Substitutions in an antibody Fv against an archaeal thioredoxin-like protein

The target is a thioredoxin-like fold domain-containing protein from Archaea.

Target sequence: MPPTEIKLVKELGYERIECTCGMAVLSKDPTPEITATVKKIAVEEGAKFSIIDTSVHPEVIKKYNIRELPAVIIGKNTYSIDENILRSAIRKEKA

Starting Fv, with the heavy and light chains each numbered sequentially: VH: EVQLVESGGGLVQPGGSLRLSCAASGFKIKFQNMHWVRQAPGQGLEWVAYISLARYSTSYADSVKGRFTISADTSKNTAYLQMNSLRAEDTAVYYCARTVIISTPDKPRFDLYYWGQGTLVTVSS VL: DIQMTQSPSSLSASVGDRVTITCRASQSIGNDLAWYQQKPGKAPKLLIYSASTLQSGVPSRFSGSRSGTDFTLTISSLQPEDFATYYCQQYDSSPYTLTFGQGTKVEIK

A model of the two together, with the target as the first chain:
């Protein structure tokens, strides 16, 4: 049975740095508390956690008809970042 | 059990100010979308304001823009509506409400599922 | 802003009657419409979301449908507890503006 996945969909920020090549851009998580919260839930419920950066994968918004970011994908559905809702959704997906 | 309890309503003179509170229990408001909806006596529902606590963004109905401010204190699990420059037409029962987002690709939802009991604001000389 | 035109403003019906309430959106909103029931002195209660999806715990006599920008709430066999005012509400998220219809008061005779 494939592991249940929980995917946090968000737009990651960027941080400019100077290097010998001129200017480089690093991805930066502007909402690390959200990431930590969802990851903690995923670990405790035995689900695989990943982040989808909409600046790299903008197609995911249309595919899941996402109305507001950040959002959480479990199975084919999107969810609020609410601990009780997410835990219930993971448990239902495992069943 | 999810509950939303509004407070802070009362009688206030035109031009006055009032702050409404919406205390949440049974869930954490952190990262949630919270709304205020009002209903003037004998009238229909009017959406007033919204805050996303995941993005800290706000939106307001044109009728209250510049006069009302929605905010929240996640440590108190409470949302607020600061109402300034109050007018007689602001007289209403004020409800707070929360969206539930459990969407499929073909059935998106952003409806108001959880509602408080309301608190009455009367703006009168 | 998207305007919701709800009709009728009120109606009287007998227990057992089929009741139909309509809302028209001023522009396309897809299925982004909810129906609420409100009893006197109480907060609104969600009945239907996504135009036609019945909320858990709501009796199956309630149903919703869409034809273009026209949305319909139907009560197949009116019961005494259905005395209430009904509101439609669009939730098209751009630009995050929510609007309600004017309401329909259902009186049971």
């Amino acid at each position: 049975m494939p592991p249940t996945e929980i995917k946090l969909v968000k737009e990651l920020g960027y941080e400019r740095i100077e290097c010998t090549c001129g200017m480089a851009v690093l991805s930066k998580d502007p909402t690390p508390e959200i990431t930590a919260t969802v990851k903690k839930i995923a670990v405790e419920e035995g689900a695989k956690f990943s982040i989808i950066d909409t600046s790299v994968h903008p197609e995911v918004i249309k595919k899941y008809n996402i109305r507001e970011l950040p959002a959480v994908i479990i199975g084919k559905n999107t969810y609020s970042i609410d601990e009780n809702i997410l835990r219930s959704a993971i448990r239902k997906e495992k069943a | 059990e999810v509950q939303l309890v509004e407070s802070g309503g009362g009688l206030v003179q035109p031009g006055g100010s009032l702050r409404l509170s919406c205390a949440a229990s049974g869930f954490k408001i952190k990262f949630q979308n919270m709304h205020w909806v009002r209903q003037a006596p004998g009238q229909g529902l009017e959406w007033v304001a919204y805050i996303s606590l995941a993005r800290y963004s706000t939106s307001y109905a044109d009728s209250v823009k510049g006069r009302f401010t929605i905010s929240a204190d996640t440590s108190k699990n409470t949302a607020y509506l600061q109402m300034n420059s109050l007018r007689a037409e602001d007289t209403a029962v004020y409800y707070c409400a929360r969206t539930v987002i459990i969407s499929t690709p073909d059935k998106p939802r952003f409806d108001l599922y959880y509602w408080g009991q309301g608190t009455l604001v009367t703006v009168s000389s | 802003d998207i305007q919701m035109t709800q009709s009728p403003s009120s109606l009287s019906a007998s227990v057992g009657d089929r009741v139909t309430i309509t809302c028209r959106a001023s522009q396309s909103i897809g299925n982004d419409l909810a129906w609420y029931q409100q009893k006197p002195g109480k907060a609104p209660k969600l009945l239907i979301y996504s135009a036609s999806t019945l909320q858990s715990g709501v009796p199956s006599r309630f149903s919703g449908s869409r034809s273009g920008t026209d949305f319909t709430l139907t009560i197949s066999s009116l019961q005494p507890e259905d005395f209430a005012t009904y509101y439609c509400q669009q939730y098209d998220s751009s630009p995050y503006t929510l609007t309600f219809g004017q309401g329909t008061k259902v009186e049971i005779k």

The structures and binding effects described here are a model's predictions, plausible guesses that have not been measured.

1. The substitution heavy P108->V, in CDR-H3, is expected to help binding. The proline rests against N65 and R67 in a target loop, while the valine keeps only the R67 contact. Elsewhere in CDR-H3, heavy V100 now meets target I85, heavy I101 meets target E68, and heavy S103 hydrogen-bonds to the backbone of target N65. In exchange, heavy N33 and S52 lose their hydrogen bonds to target E68, and heavy P105 leaves target Y64. Proline restricts the backbone, so replacing it may let the loop settle into a better fit. This variant becomes the template, the design on which further substitutions are made and against which they are judged.

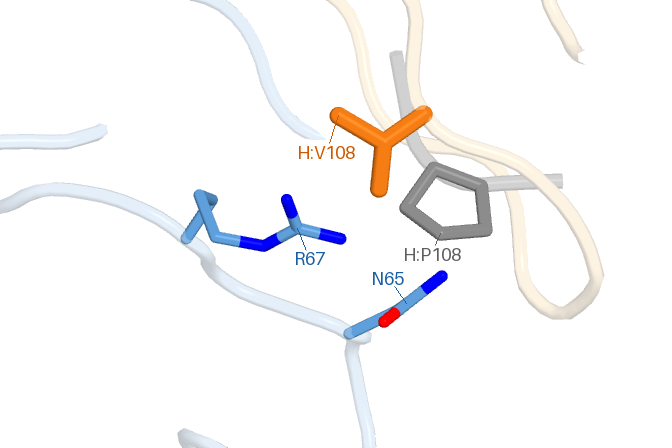
Heavy P108->V beside target N65 and R67, with the old side chain in gray, the new one in orange and target residues in blue. Throughout, dashed lines are the polar contacts of just the one model drawn; only those that persist from model to model count as bonds in the text.

2. Heavy S103->L, also in CDR-H3, is expected to hurt binding badly. In the template, the serine lies against target N65 and hydrogen-bonds to its backbone, while its own backbone pairs with that of T78 in a target strand. With leucine, the model cannot place the antibody reliably, so there are no new contacts to compare. A bulky side chain with no hydroxyl probably fits poorly so close to the target's polar backbone. The template keeps S103.

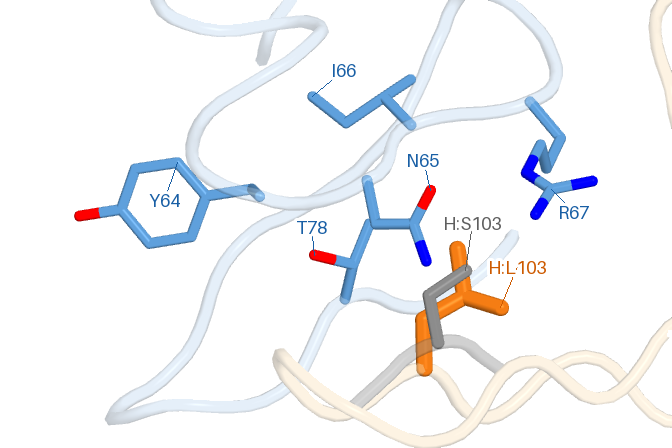
Heavy S103->L with target Y64, N65, I66, R67 and T78.

3. With heavy S103->N, binding is expected to suffer. Asparagine preserves the hydrogen bonds to the backbones of target N65 and T78, but loses the serine's close fit against N65. Its neighbors give way too: heavy I101 loses its contact with target E68 and a hydrogen bond to target S80, and heavy T104 loses its backbone hydrogen bond to target N65. Heavy N33 regains target E68 and heavy V108 reaches target N65, apparently without making up the difference. Polarity alone seems insufficient here, perhaps because the larger amide displaces the loop. The serine stays.

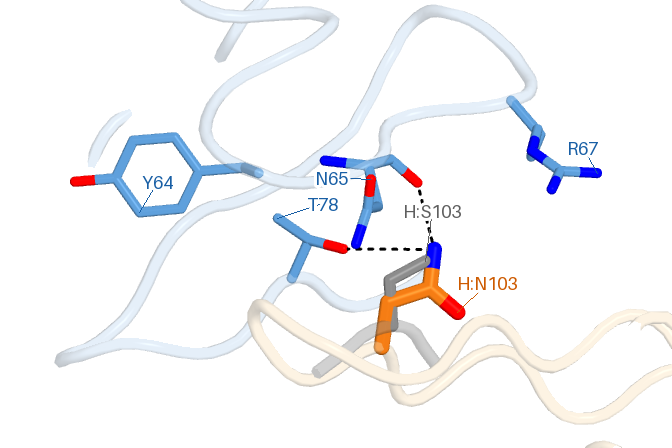
Heavy S103->N with target Y64, N65, R67 and T78.

4. One position along, heavy T104->N is expected to help. The threonine engages the target only through a backbone hydrogen bond to N65. Asparagine keeps that bond and also reaches N77 in the target strand, lying against it and hydrogen-bonding to it. Nearby, heavy S103 gains a hydrogen bond to the backbone of target Y64, and heavy V108 touches target N65. An amide can both donate and accept hydrogen bonds, which makes it a natural partner for another asparagine and may account for the gain. N104 joins V108 in the template.

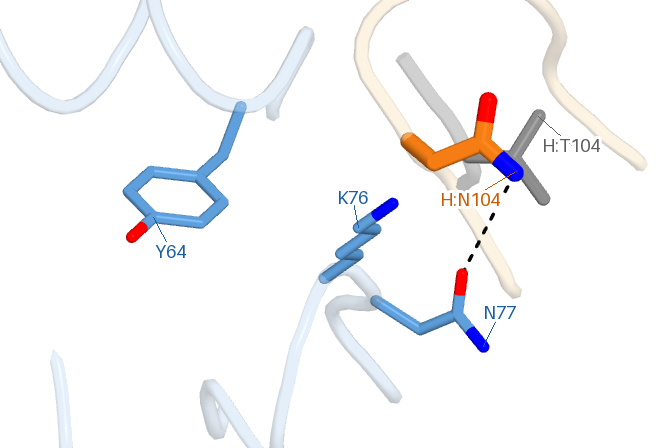
Heavy T104->N with target Y64, K76 and N77.

5. In CDR-H1, heavy Q32->Y is expected to hurt considerably. The glutamine hydrogen-bonds to the backbone of target I81, in the loop that follows the strand bound by CDR-H3. The tyrosine variant yields no trustworthy model of the complex. A rigid aromatic ring probably cannot put a hydrogen-bonding group where the slim, flexible glutamine does, although this cannot be checked without a reliable structure. The substitution is dropped.

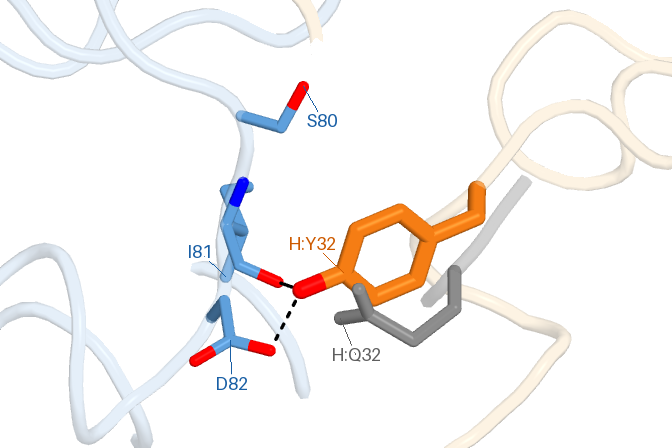
Heavy Q32->Y with target S80, I81 and D82.

6. Light Q55->L is expected to make little difference to binding. Neither glutamine nor leucine at this CDR-L2 position makes lasting contact with the target. Exchanging a polar side chain for a hydrophobic one presumably offers nothing when there is no target surface to cover. The template is unchanged.

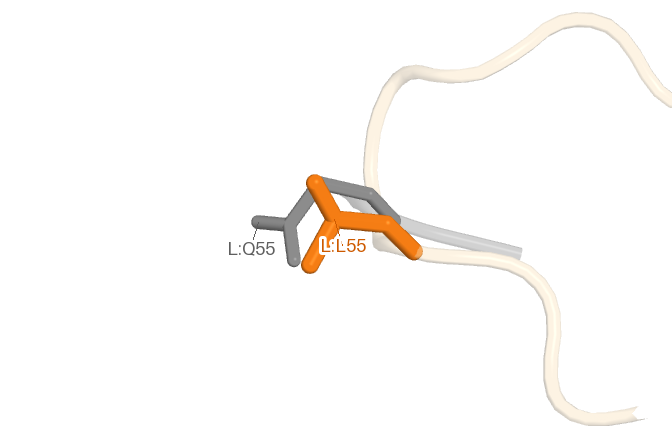
Light Q55->L, with no target residue near enough to be drawn.

7. Heavy S103->H is expected to hurt binding severely. In the current template, the serine hydrogen-bonds to the backbones of target Y64 and N65, lies against N65, and bonds to target T78 through both backbone and side chain. Histidine retains only the bonds to T78. Heavy V100 also leaves target I85, and heavy I101 loses target E68 and a hydrogen bond to target S80, while heavy P105 and F110 pick up target Y64 and R67, respectively. As with leucine and asparagine, the likely problem is size: the ring seems too large to bridge the target's loop and strand as serine does. The variant is set aside.

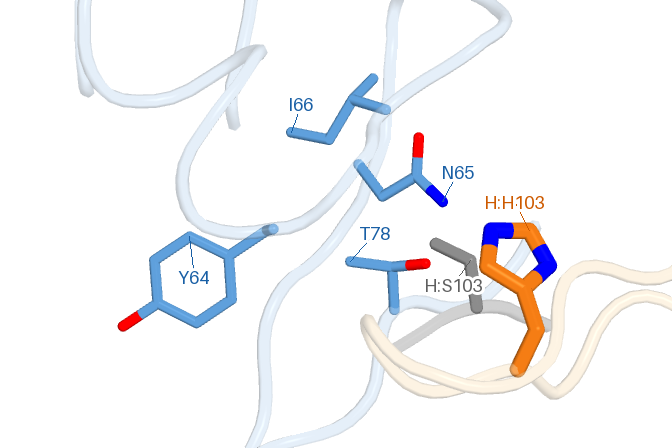
Heavy S103->H with target Y64, N65, I66 and T78.

8. A large loss of binding is expected from heavy Q32->R. The hydrogen bond to the backbone of target I81 disappears, and the arginine finds no stable partner on the target. The losses spread to other loops: heavy Y50 no longer bonds to target E68, heavy I101 no longer rests against target S80, and heavy S103 loses the backbone of target Y64. Arginine is a good hydrogen-bond donor, but its extra length and charge may not suit a spot that glutamine fills. Q32 is retained.

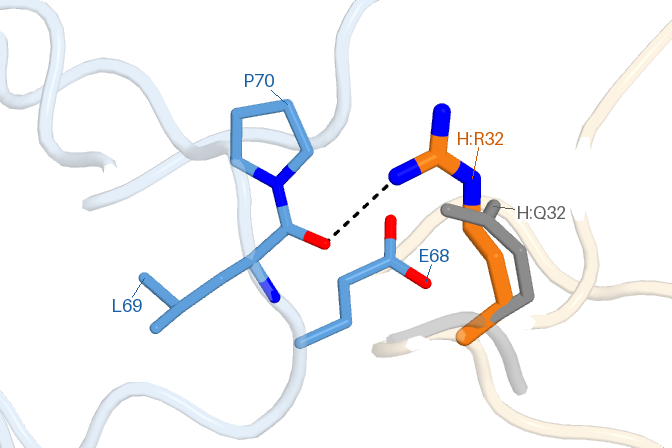
Heavy Q32->R with target E68, L69 and P70, the old binder overlaid on the new pose.

9. Heavy S103->T is expected to help binding. Threonine keeps the serine's hydrogen bonds to target T78 and the backbone of target Y64, and still lies against target N65, though it gives up the bond to the N65 backbone. No new contact appears, so the contacts alone do not explain the gain. Unlike leucine, asparagine and histidine, threonine preserves the hydroxyl and adds only a methyl group. Its branched side chain also favors an extended backbone, which might steady the pairing with the target strand. The template now carries T103, N104 and V108.

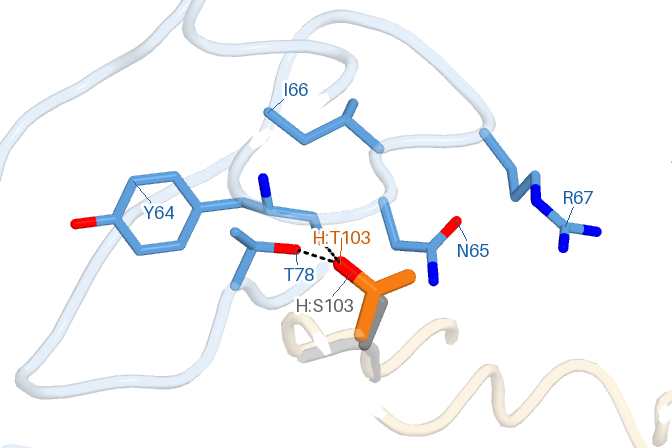
Heavy S103->T with target Y64, N65, I66, R67 and T78.

10. On this updated template, heavy Q32->Y is expected to hurt a great deal. The tyrosine only grazes target I34 and I81, and the hydrogen bond to the I81 backbone is gone. The rest of CDR-H1 is disturbed: heavy K30 loses its close contact with target E33, and heavy F31 leaves target T37 and I81 while picking up target T31. Hydrogen bonds form from heavy T103 to the target N65 backbone and from heavy Y114 to target D82, but do not appear to compensate. Together with the arginine variant, this suggests that a larger residue here both forfeits the glutamine's bond and unsettles the surrounding interface. The glutamine remains.

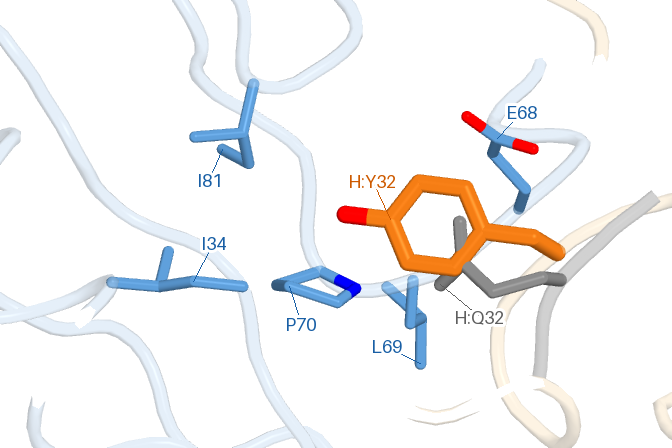
Heavy Q32->Y with target I34, E68, L69, P70 and I81, the old binder overlaid on the new pose.

11. Light Q55->L, made this time with heavy T103 in place, is expected neither to help nor to hurt. The position stays clear of the target with either side chain. Light Y96 gains a contact with target R67, but this brings no evident predicted benefit. The substitution is not carried forward.

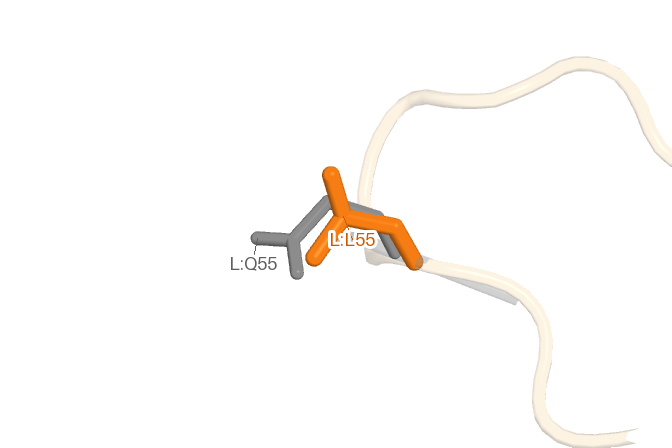
Light Q55->L, with no target residue within drawing range.

12. For light S93->E, in CDR-L3, binding is expected to stay about the same. The serine has no persistent target contact in the template, and the glutamate just brushes target R67. Opposite charges might seem a promising match, but no salt bridge forms. Target R67 already has an acidic partner in light D32, and a second one loosely placed nearby may have little to add. The template keeps S93.

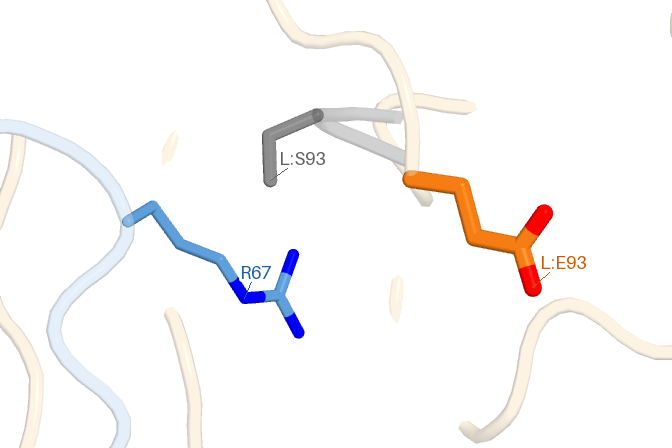
Light S93->E beside target R67.

13. Heavy R55->S, in CDR-H2, is expected to leave binding essentially unchanged. The arginine lies along target L69 and hydrogen-bonds to its backbone, whereas the short serine hardly reaches that residue. Losing these contacts has no clear predicted cost. One possibility is that the price of holding a long, flexible arginine in place cancels what it earns, a reminder that a visible contact need not contribute much. With nothing gained, R55 stays.

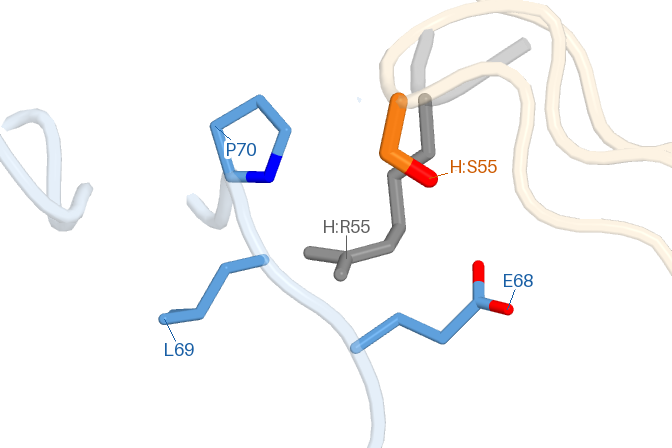
Heavy R55->S with target E68, L69 and P70.

14. Back in CDR-H1, heavy F31->I is expected to hurt. The phenylalanine spans E33, I34 and T37 on a target helix and also reaches target I81 in the neighboring loop. Isoleucine holds the helix contacts but falls short of I81. Heavy A54, R55 and V108 also lose their packing against target P70, L69 and N65, respectively, while heavy T103 bonds to the target N65 backbone and heavy Y114 to target D82. Hydrophobicity is preserved, so the loss suggests that the ring's breadth and reach matter. The template keeps F31.

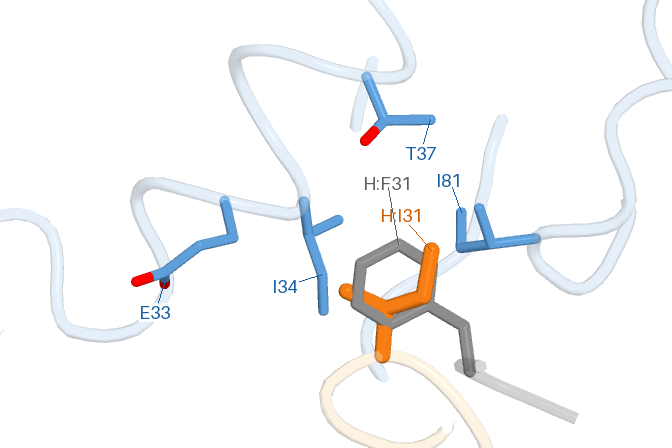
Heavy F31->I with target E33, I34, T37 and I81.

15. The substitution heavy F31->K is expected to hurt binding greatly. Of the patch covered by phenylalanine, lysine touches only target I34, and it makes no salt bridge with the nearby target E33. Heavy A54 and R55 again lose their packing against target P70 and L69, and heavy I101 loses its packing against target S80. New hydrogen bonds, from heavy S52 to target E68 and from heavy R98 and T103 to the target backbone, do not rescue the variant. A narrow, charged side chain probably covers this largely nonpolar patch even less well than isoleucine does. It is not adopted.

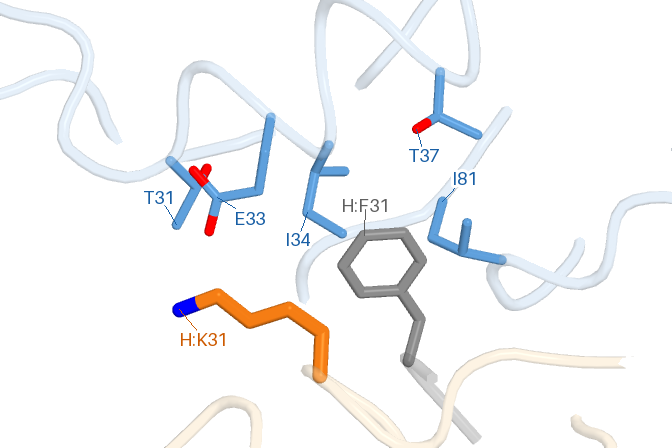
Heavy F31->K with target T31, E33, I34, T37 and I81.

The best design overall is variant 9, which combines heavy S103->T, T104->N and P108->V, all in CDR-H3. It is predicted to bind far better than the starting Fv, and its interface is modelled with confidence.

Final Fv: VH: EVQLVESGGGLVQPGGSLRLSCAASGFKIKFQNMHWVRQAPGQGLEWVAYISLARYSTSYADSVKGRFTISADTSKNTAYLQMNSLRAEDTAVYYCARTVIITNPDKVRFDLYYWGQGTLVTVSS VL: DIQMTQSPSSLSASVGDRVTITCRASQSIGNDLAWYQQKPGKAPKLLIYSASTLQSGVPSRFSGSRSGTDFTLTISSLQPEDFATYYCQQYDSSPYTLTFGQGTKVEIK

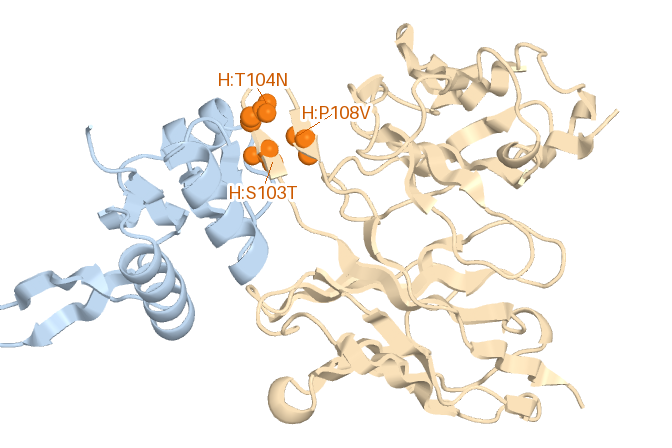
The final complex, with the target in pale blue, the binder in pale orange and the side chains that differ from the start as orange spheres.

For this target, the predictions favor a CDR-H3 that pairs its backbone with target T78 and S80, through heavy positions 103 and 101, with hydrophobic heavy V100, I101 and I102 against target I85, E68 and Y79. Heavy 103 does best with a small hydroxyl-bearing side chain, threonine ahead of serine. Heavy 104 benefits from an amide that reaches target N77, and heavy 108 from valine in place of proline beside target N65 and R67. In CDR-H1, the preference is for a broad aromatic ring at heavy 31, bridging the target helix and I81, and for glutamine at heavy 32, bonded to the backbone of target I81.

The final model also keeps salt bridges from heavy K30 to target E33, heavy R98 to target D82 and light D32 to target R67, along with a hydrogen bond from heavy Y50 to target E68, though no variant substitutes these residues. The changes tried at heavy 55, light 55 and light 93 offer no predicted gain. What the predictions disfavor is a side chain larger than threonine at heavy 103, a bulkier or charged one at heavy 32, and a smaller or charged replacement for the ring at heavy 31.